# Shaping a minibinder to a Rhodoplanes response regulator

The target is a two-component response regulator from Rhodoplanes sp. Z2-YC6860, or possibly a single domain of that protein.

Target sequence: MARVLAIDDDGAVCATVSAILERAGHQVVTAQNGRSGLKLLEADRFDLLLIDIFMPEMDGLETVRVLRGSKPELPIIVMSGATADQTSTPDYLSFGTKLGAVESLRKPFRPATLVEAVDRCLAGGG

The site is the exposed face of a helix near the N-terminus, together with a neighbouring proline-containing loop. An 83-residue minibinder covers it with its second and third helices and the turn between them.

Starting binder sequence: PGYLEVLKQFVLAQGDPEADALVASMEEYAKKLREEGFSNEEIIKTLVRMIMLTLGGKIKQTEEDLLAMGRKAVAENPHADNQ

In silico complex, binder last:
């Protein structure tokens, strides 16, 4: 069982991630912006970060950059919305990978896809 | 009407600029959760949390009020959301 932090400004995504991962036996904490997420990471231990990097102000990428310096061993899964998964748009998921993200996940996701990505990241970290 | 429609109509009735997007997300993710075998109660809790995270500062109802709304819809229409 892992303690997961999920950062996404979309409340529907936060609620859905919590439902899926809690049913799979994980603990989930959510934040709706990078600043709140960083405060939670300072106050508590987490085994995995799930974060949306596709935001108007690049708040998710800035959060990943900060964490690369302070928590280099924390596995990170980056999420992207439907517009970010097109080959003709900027590939922020690839950029997140260059900053140390372990995997990427496209929204909207199926519950099984999310659980499998989390399980891979936790196993890879072990 | 089932719990999904009842909760969607509640959201739409608020007149909030985010209501249409929230309703679309509620429908999309409720479908995915049901396809993966989530119970009515699990889905209701998820939908109510979506509402509270998106509109919680803008509505009078508490999380428990909305849970009661969804649970009442299940009791009154037990098969409406099974497809």
């Amino acid at each position: 069982m892992a303690r997961v932090l999920a950062i996404d400004d979309d409340g529907a995504v936060c609620a859905t991630v919590s439902a899926i991962l809690e049913r799979a036996g994980h603990q989930v904490v959510t934040a709706q912006n990078g600043r709140s997420g960083l405060k939670l990471l300072e106050a508590d231990r987490f085994d995995l970060l799930l974060i949306d990097i596709f935001m108007p102000e690049m708040d998710g990428l800035e959060t990943v950059r900060v964490l690369r310096g302070s928590k280099p061993e924390l596995p990170i899964i980056v999420m992207s919305g439907a517009t970010a998964d097109q080959t003709s748009t900027p590939d922020y998921l690839s950029f997140g990978t260059k900053l140390g993200a372990v995997e990427s996940l496209r929204k909207p996701f199926r519950p099984a896809t999310l659980v499998e990505a989390v399980d891979r990241c936790l196993a890879g970290g072990g | 009407p089932g719990y999904l429609e009842v909760l969607k109509q509640f959201v739409l009735a608020q007149g909030d600029p985010e209501a249409d997007a929230l309703v679309a997300s509620m429908e999309e993710y409720a479908k995915k959760l049901r396809e993966e075998g989530f119970s009515n109660e699990e889905i209701i809790k998820t939908l109510v949390r979506m509402i509270m995270l998106t509109l919680g500062g803008k509505i009078k109802q508490t999380e428990e009020d909305l849970l009661a709304m969804g649970r009442k819809a299940v009791a009154e229409n037990p098969h409406a959301d099974n497809q």

Every structure and effect described here is a computational prediction, judged at the interface and not measured. Each variant mutates the incumbent, the best design so far, and is compared with it. All mutations are in the binder.

## 1. E36R+T54S

E36, at the end of binder helix 2, rests against target P111, while T54 in helix 3 only grazes target G11 and A12. Predicted binding is sharply reduced, and the starting design stays.

The variant has no reliable pose from which to read contacts. Reversing the charge near target R110 could be unfavourable, but this pair cannot tell us which mutation does the damage.

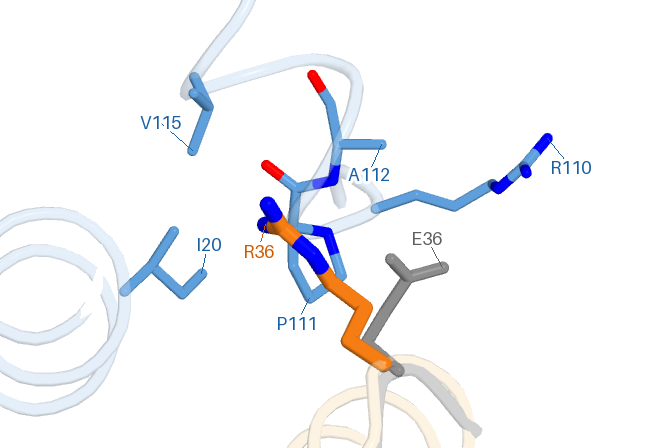
E36R on the earlier pose near target R110, P111 and A112, with the old side chain gray, the new one orange and target residues blue. Dashes in these pictures mark polar contacts in a single prediction; the discussion ignores those that don't recur across predictions.

## 2. L33Q

Binder L33, in helix 2, makes a hydrophobic contact with target I20. With glutamine there, the modelled interaction gets much weaker, and the leucine is kept.

No dependable complex emerges. An amide is probably a poor partner for isoleucine, since it would give up water without finding hydrogen bonds in return.

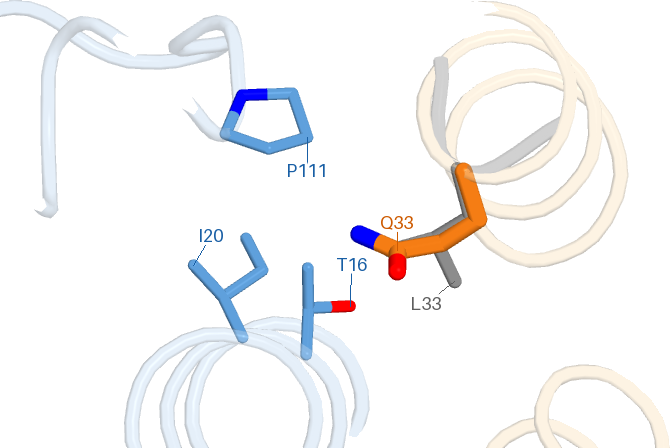
L33Q overlaid on the earlier pose, with target T16, I20 and P111.

## 3. L33Y+F38A

Here L33, the partner of target I20, changes along with F38, which reaches from the binder's turn onto target A19, I20 and R23. The pair greatly reduces predicted binding and is dropped.

The binder's placement becomes uncertain. Alanine removes a broad nonpolar surface and tyrosine brings a hydroxyl toward a greasy patch, so either could be responsible.

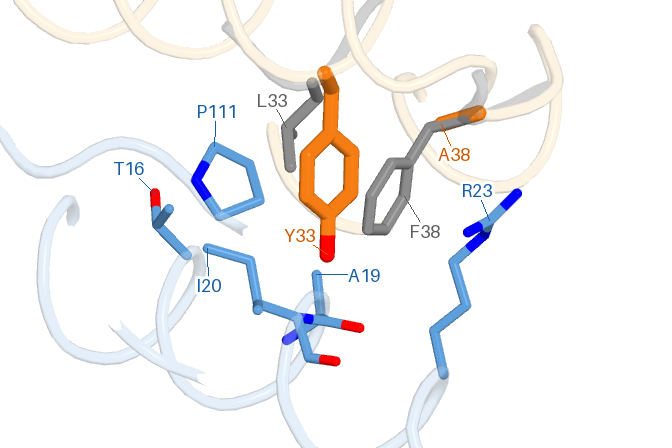
L33Y+F38A overlaid on the earlier pose, with target A19, I20, R23 and P111.

## 4. E42P

E42, early in binder helix 3, forms a salt bridge with target R23. Proline makes the modelled interaction far weaker, so the incumbent stands.

The model cannot settle on a pose. Proline has no charge to offer the arginine and may also disturb the helix, which leaves two plausible causes.

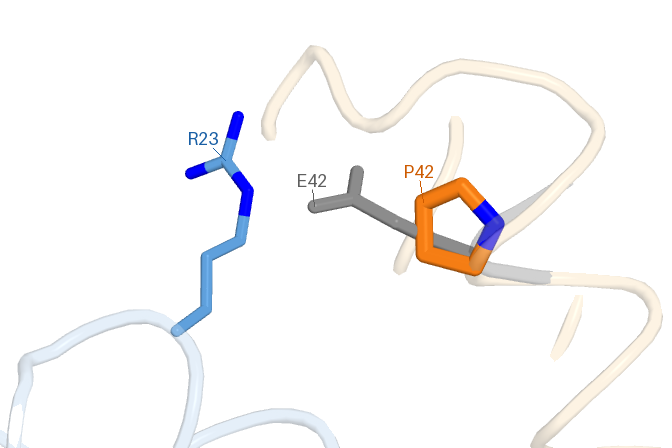
E42P overlaid on the earlier pose, beside target R23.

## 5. F38M+E42A

Both binder residues meet target R23: E42 pairs with its charge, and F38 lies against it and against target A19 and I20. Predicted binding falls steeply, and neither mutation is retained.

There is no trustworthy pose. Alanine suits a helix, so backbone strain is an unlikely explanation this time. The missing acid, the missing ring or both may account for the loss.

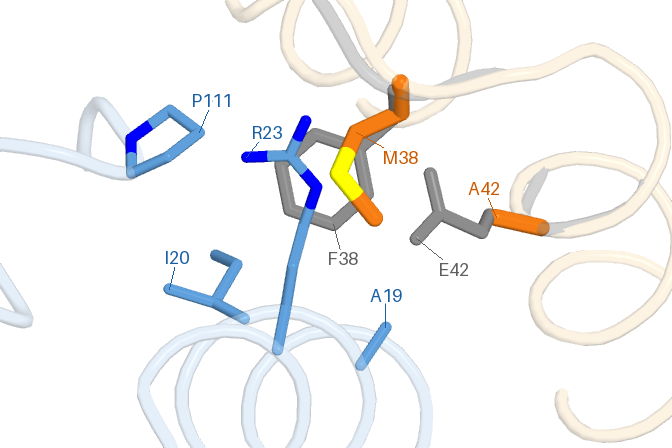
F38M+E42A overlaid on the earlier pose, with target A19, I20 and R23.

## 6. E42K

Lysine reverses the charge of binder E42, the salt-bridge partner of target R23. The modelled interaction is much weaker, and the glutamate remains.

Again the docking is unresolved. Lysine is long and comfortable in helices, so the likeliest explanation is electrostatic, with attraction to the arginine turned into repulsion.

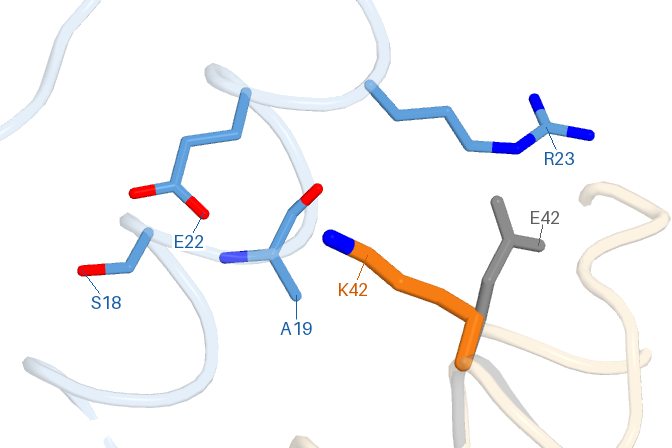
E42K overlaid on the earlier pose, with target A19, E22 and R23.

## 7. L53A

L53, further along binder helix 3, covers target G11. Trimming it to alanine reduces predicted binding, and the mutation is set aside.

A53 still touches G11. Elsewhere, binder T46 loses target A15, while binder E36 gains contact with target A112 and a hydrogen bond to its backbone. Glycine leaves a shallow spot on a helix surface, and leucine presumably fills it better than a methyl group can.

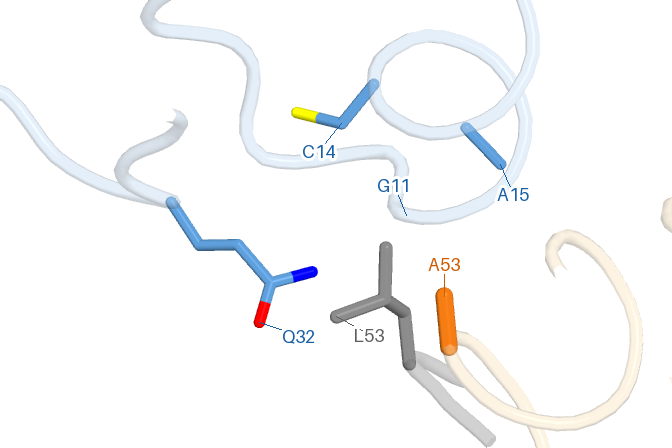
L53A with target G11, C14, A15 and Q32.

## 8. M50L+L53E

These binder residues sit a helical turn apart, M50 against target A12 and A15, and L53 against target G11. A large drop in predicted binding follows, leaving the incumbent in place.

No convincing pose is found. Glutamate would put a charge on a mostly nonpolar surface near target D10, and branched leucine may fit less easily than methionine. The two effects cannot be separated.

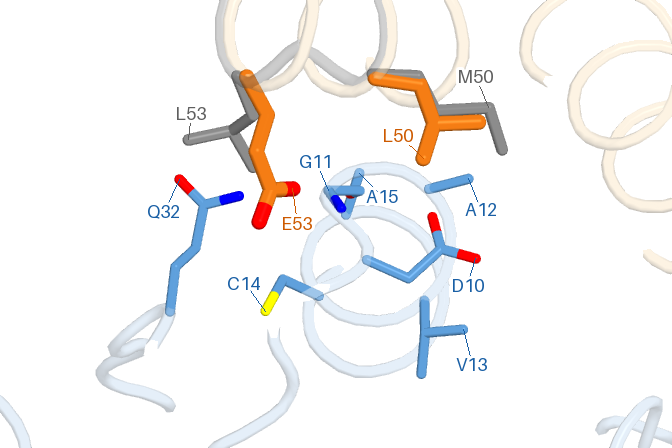
M50L+L53E overlaid on the earlier pose, with target D10, G11, A12 and A15.

## 9. K32R+M50S

K32 in binder helix 2 leans on target P108, and M50 spans target A12 and A15. Predicted binding is essentially unchanged, so the variant is not adopted.

R32 touches target R110 as well as P108, whereas S50 keeps only A12. The binder also gains hydrogen bonds from S25 to target D10 and from the E36 backbone to target R23, and its T46 meets target T16. Gains may be offsetting losses, but a large side chain at 50 does not appear essential in this combination.

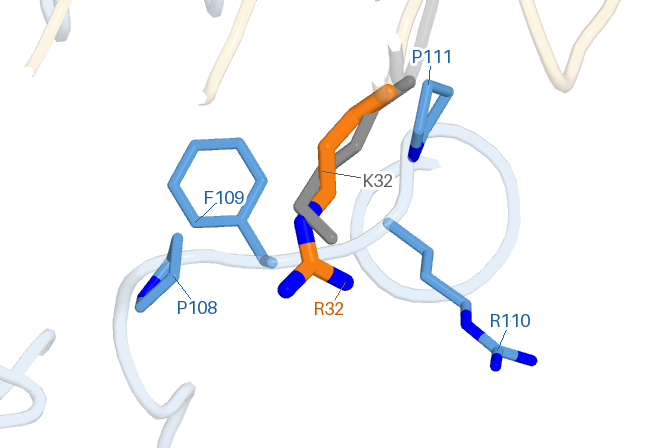
K32R with target P108, F109, R110 and P111.

## 10. E42A+L53I

This variant alters both ends of the contact strip on binder helix 3, where E42 pairs with target R23 and L53 lies over target G11. The modelled interaction weakens severely, and both mutations are discarded.

The complex is too uncertain to inspect. Loss of the salt bridge would fit the earlier changes at 42, although beta-branched isoleucine may also sit poorly where leucine was.

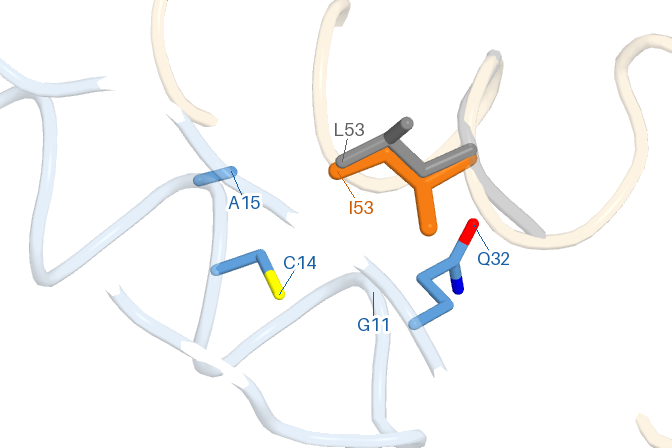
L53I overlaid on the earlier pose, with target G11, C14, A15 and Q32.

## 11. E42R+T46A

Arginine replaces binder E42, opposite target R23, and alanine replaces T46, which contacts target A15 and A19. Predicted binding is greatly reduced, so the incumbent holds.

The binder adopts a different pose, in which R42 has no consistent partner and A46 merely brushes target A12. Repulsion between the arginines may drive the shift, though the smaller residue at 46 could contribute.

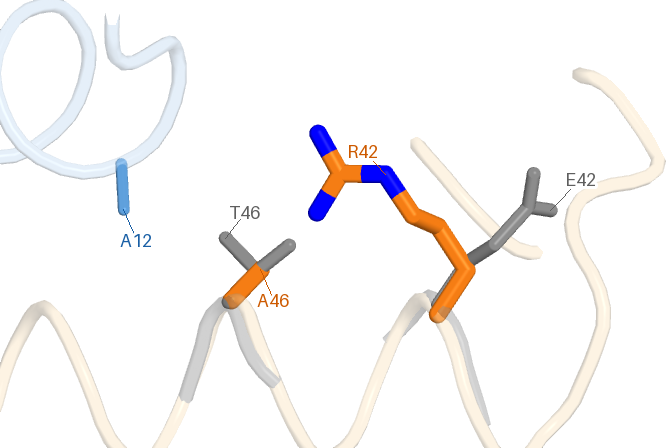
E42R+T46A near target A12, with the old binder laid onto the new pose.

## 12. E42W

Tryptophan takes the place of binder E42 and its salt bridge to target R23. The result is a far weaker modelled interaction, and E42 stays.

Aromatic rings can stack against arginine, but no credible pose appears here. Every replacement at 42 so far has removed the acid and fared badly, which suggests that the negative charge is what matters.

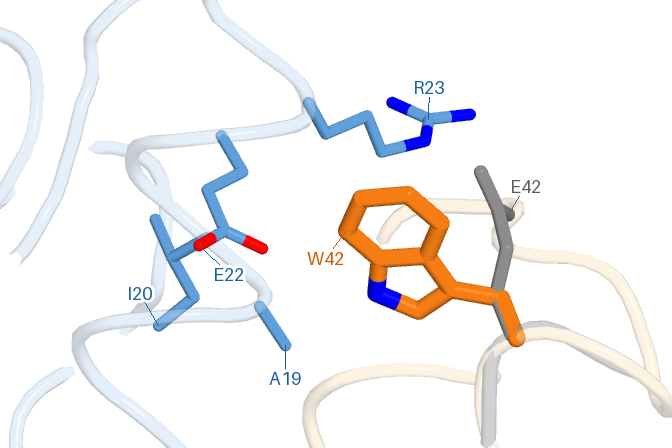
E42W overlaid on the earlier pose, with target A19, I20, E22 and R23.

## 13. T54S

Serine removes a methyl group from binder T54, which has only glancing contact with target G11 and A12. Predicted binding is heavily reduced, and the threonine is kept.

S54 grazes the same residues, so the contacts do not explain the loss. The result does change how we read variant 1: T54S is costly alone, so that outcome cannot be pinned on E36R.

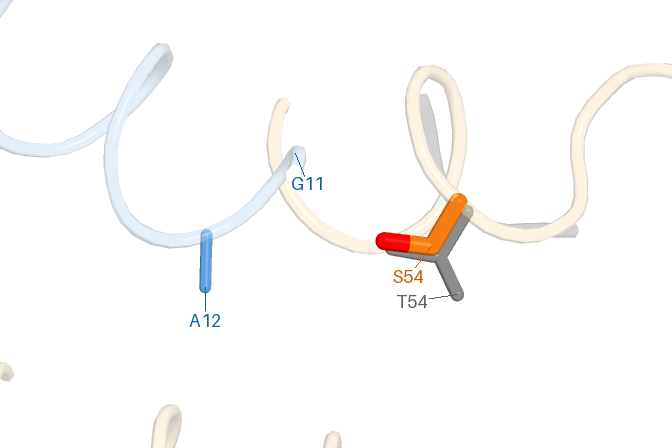
T54S with target G11 and A12.

## 14. E36D

Binder E36, which rests on target P111, is shortened by a methylene and keeps its charge. Predicted binding improves, and this variant becomes the incumbent.

D36 retains the P111 contact while adding a salt bridge to target R110 and a hydrogen bond to the backbone of target A112. These residues lie at the start of a target helix, where free backbone NH groups welcome a carboxylate. The shorter side chain probably holds the acid in a better position there.

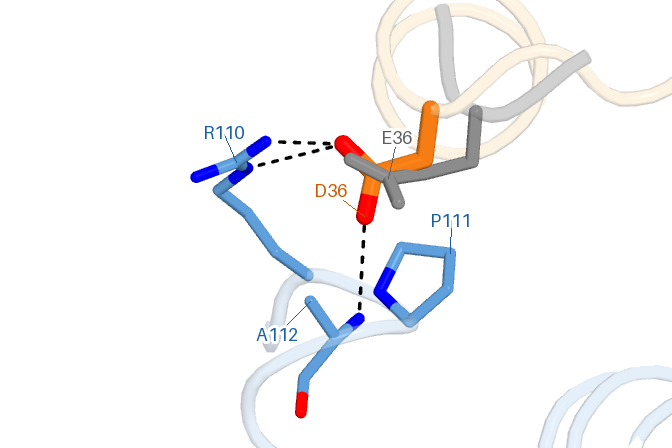
E36D with target R110, P111 and A112.

## 15. D36N

Asparagine is the neutral counterpart of binder D36, which engages target R110, P111 and the A112 backbone. The modelled interaction becomes much weaker, so D36 is carried on.

The pose is no longer dependable. Since the two side chains are nearly the same shape, the carboxylate seems to be the important feature, suiting both the arginine and the positive end of the helix.

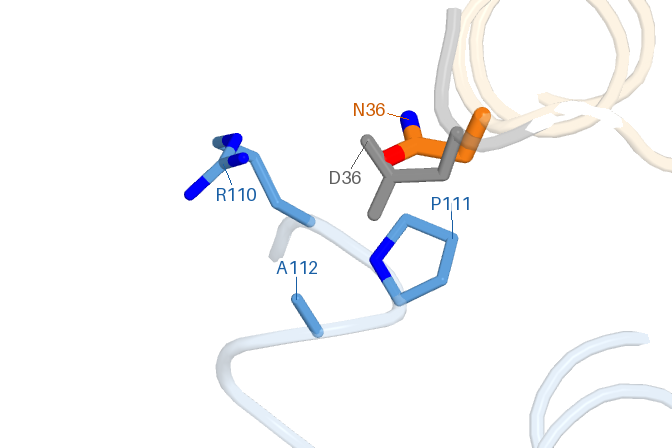
D36N with target R110, P111 and A112.

## 16. Y29I

In the incumbent, Y29 of binder helix 2 bridges target T16 on the helix and target P108 and F109 on the loop. Isoleucine cuts predicted binding drastically and is not kept.

No well-defined complex results. Being hydrophobic is apparently not enough here, and the reach and flat face of the ring may be needed to span both parts of the site.

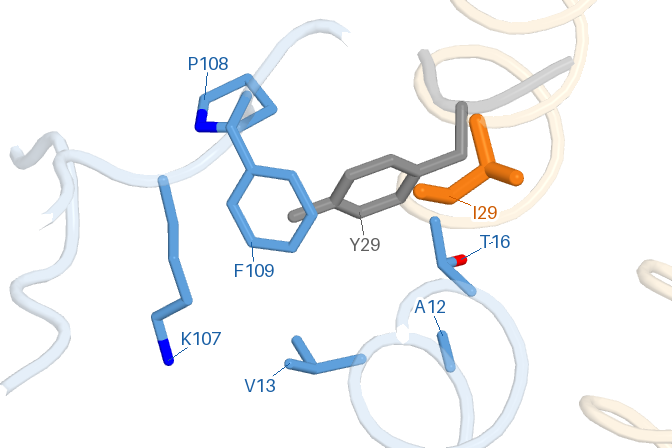
Y29I overlaid on the earlier pose, with target T16, K107, P108 and F109.

## 17. K32Y

Binder K32 now lies along target P108, F109 and R110. With tyrosine in its place the modelled interaction gets stronger, and K32Y joins E36D in the incumbent.

Y32 touches the same residues, and binder D36 actually loses its salt bridge to R110. The gain may therefore come from better packing, since a ring lies well against proline, and from removing a positive charge beside R110. It also suggests that the acid at 36 does more than form that salt bridge.

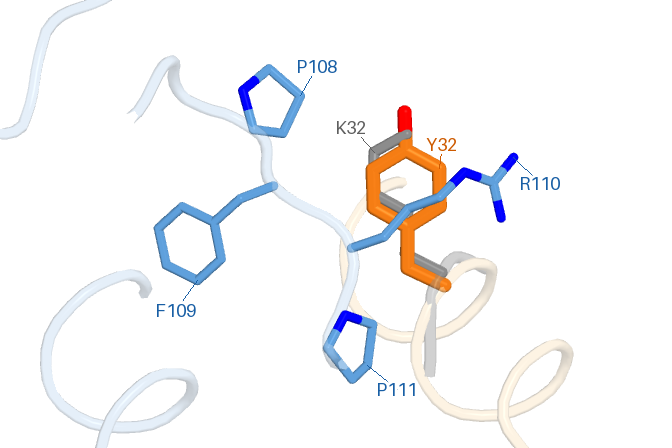
K32Y with target P108, F109, R110 and P111.

## 18. E28V+L33F

Both positions are in binder helix 2, where E28 touches target P108 and L33 touches target I20. Predicted binding is improved, and both mutations are carried forward.

V28 stays on P108, while F33 extends beyond I20 to target T16, A19 and P111. Binder D36 recovers its salt bridge to target R110, and binder E42 now also packs against target R23. The phenyl ring plausibly fills the space between helix and loop, and valine may suit proline better than glutamate does, but neither mutation is tried alone.

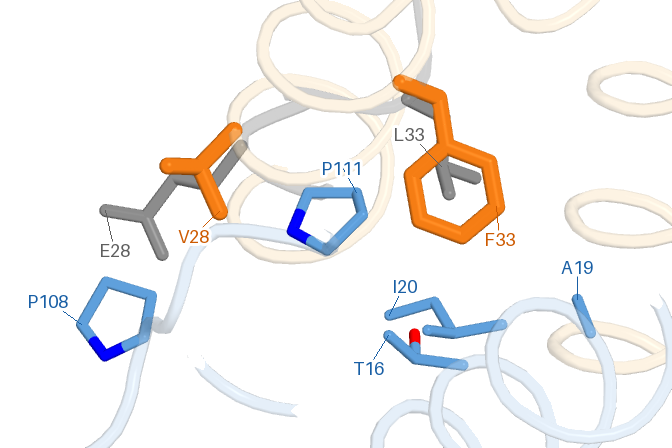
E28V+L33F with target T16, A19, I20, P108 and P111.

## The resulting design

The best design overall carries E28V+K32Y+L33F+E36D, all in helix 2. Its predicted binding is greatly improved over the start, and its interface is modelled with confidence. In this model binder E35 also forms a salt bridge with target R110, and the backbone of binder L53 hydrogen-bonds to target Q32.

Final binder sequence: PGYLEVLKQFVLAQGDPEADALVASMEVYAKYFREDGFSNEEIIKTLVRMIMLTLGGKIKQTEEDLLAMGRKAVAENPHADNQ

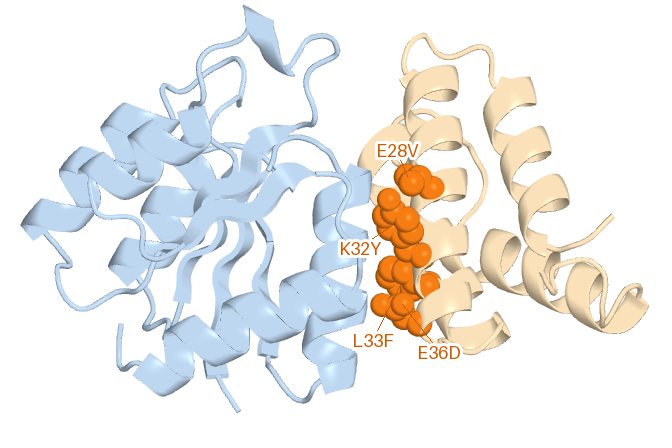
The whole final complex, with the target pale blue, the binder pale orange and side chains that differ from the start as orange spheres.

## What this target wants from a binder

The predictions favor an aromatic centre with an acid on either side. Binder Y29 and Y32 cover the target's P108–F109 loop, while F33 and F38 meet target I20 and P111. The evidence is direct for the tyrosines; the phenylalanines and V28 are only examined in paired mutations.

For the acids, the predictions favor glutamate at binder position 42, facing target R23, and aspartate at 36, near target R110 and the A112 backbone. Along binder helix 3, they favor keeping L53 over target G11, and also T54, for reasons the contacts leave unclear. Position 50 looks more forgiving, on the evidence of one paired change.

The changes to avoid, according to these models, are neutralising or reversing either acid, putting a polar amide at 33, swapping the ring at 29 for isoleucine, and trimming the side chains at 53 or 54.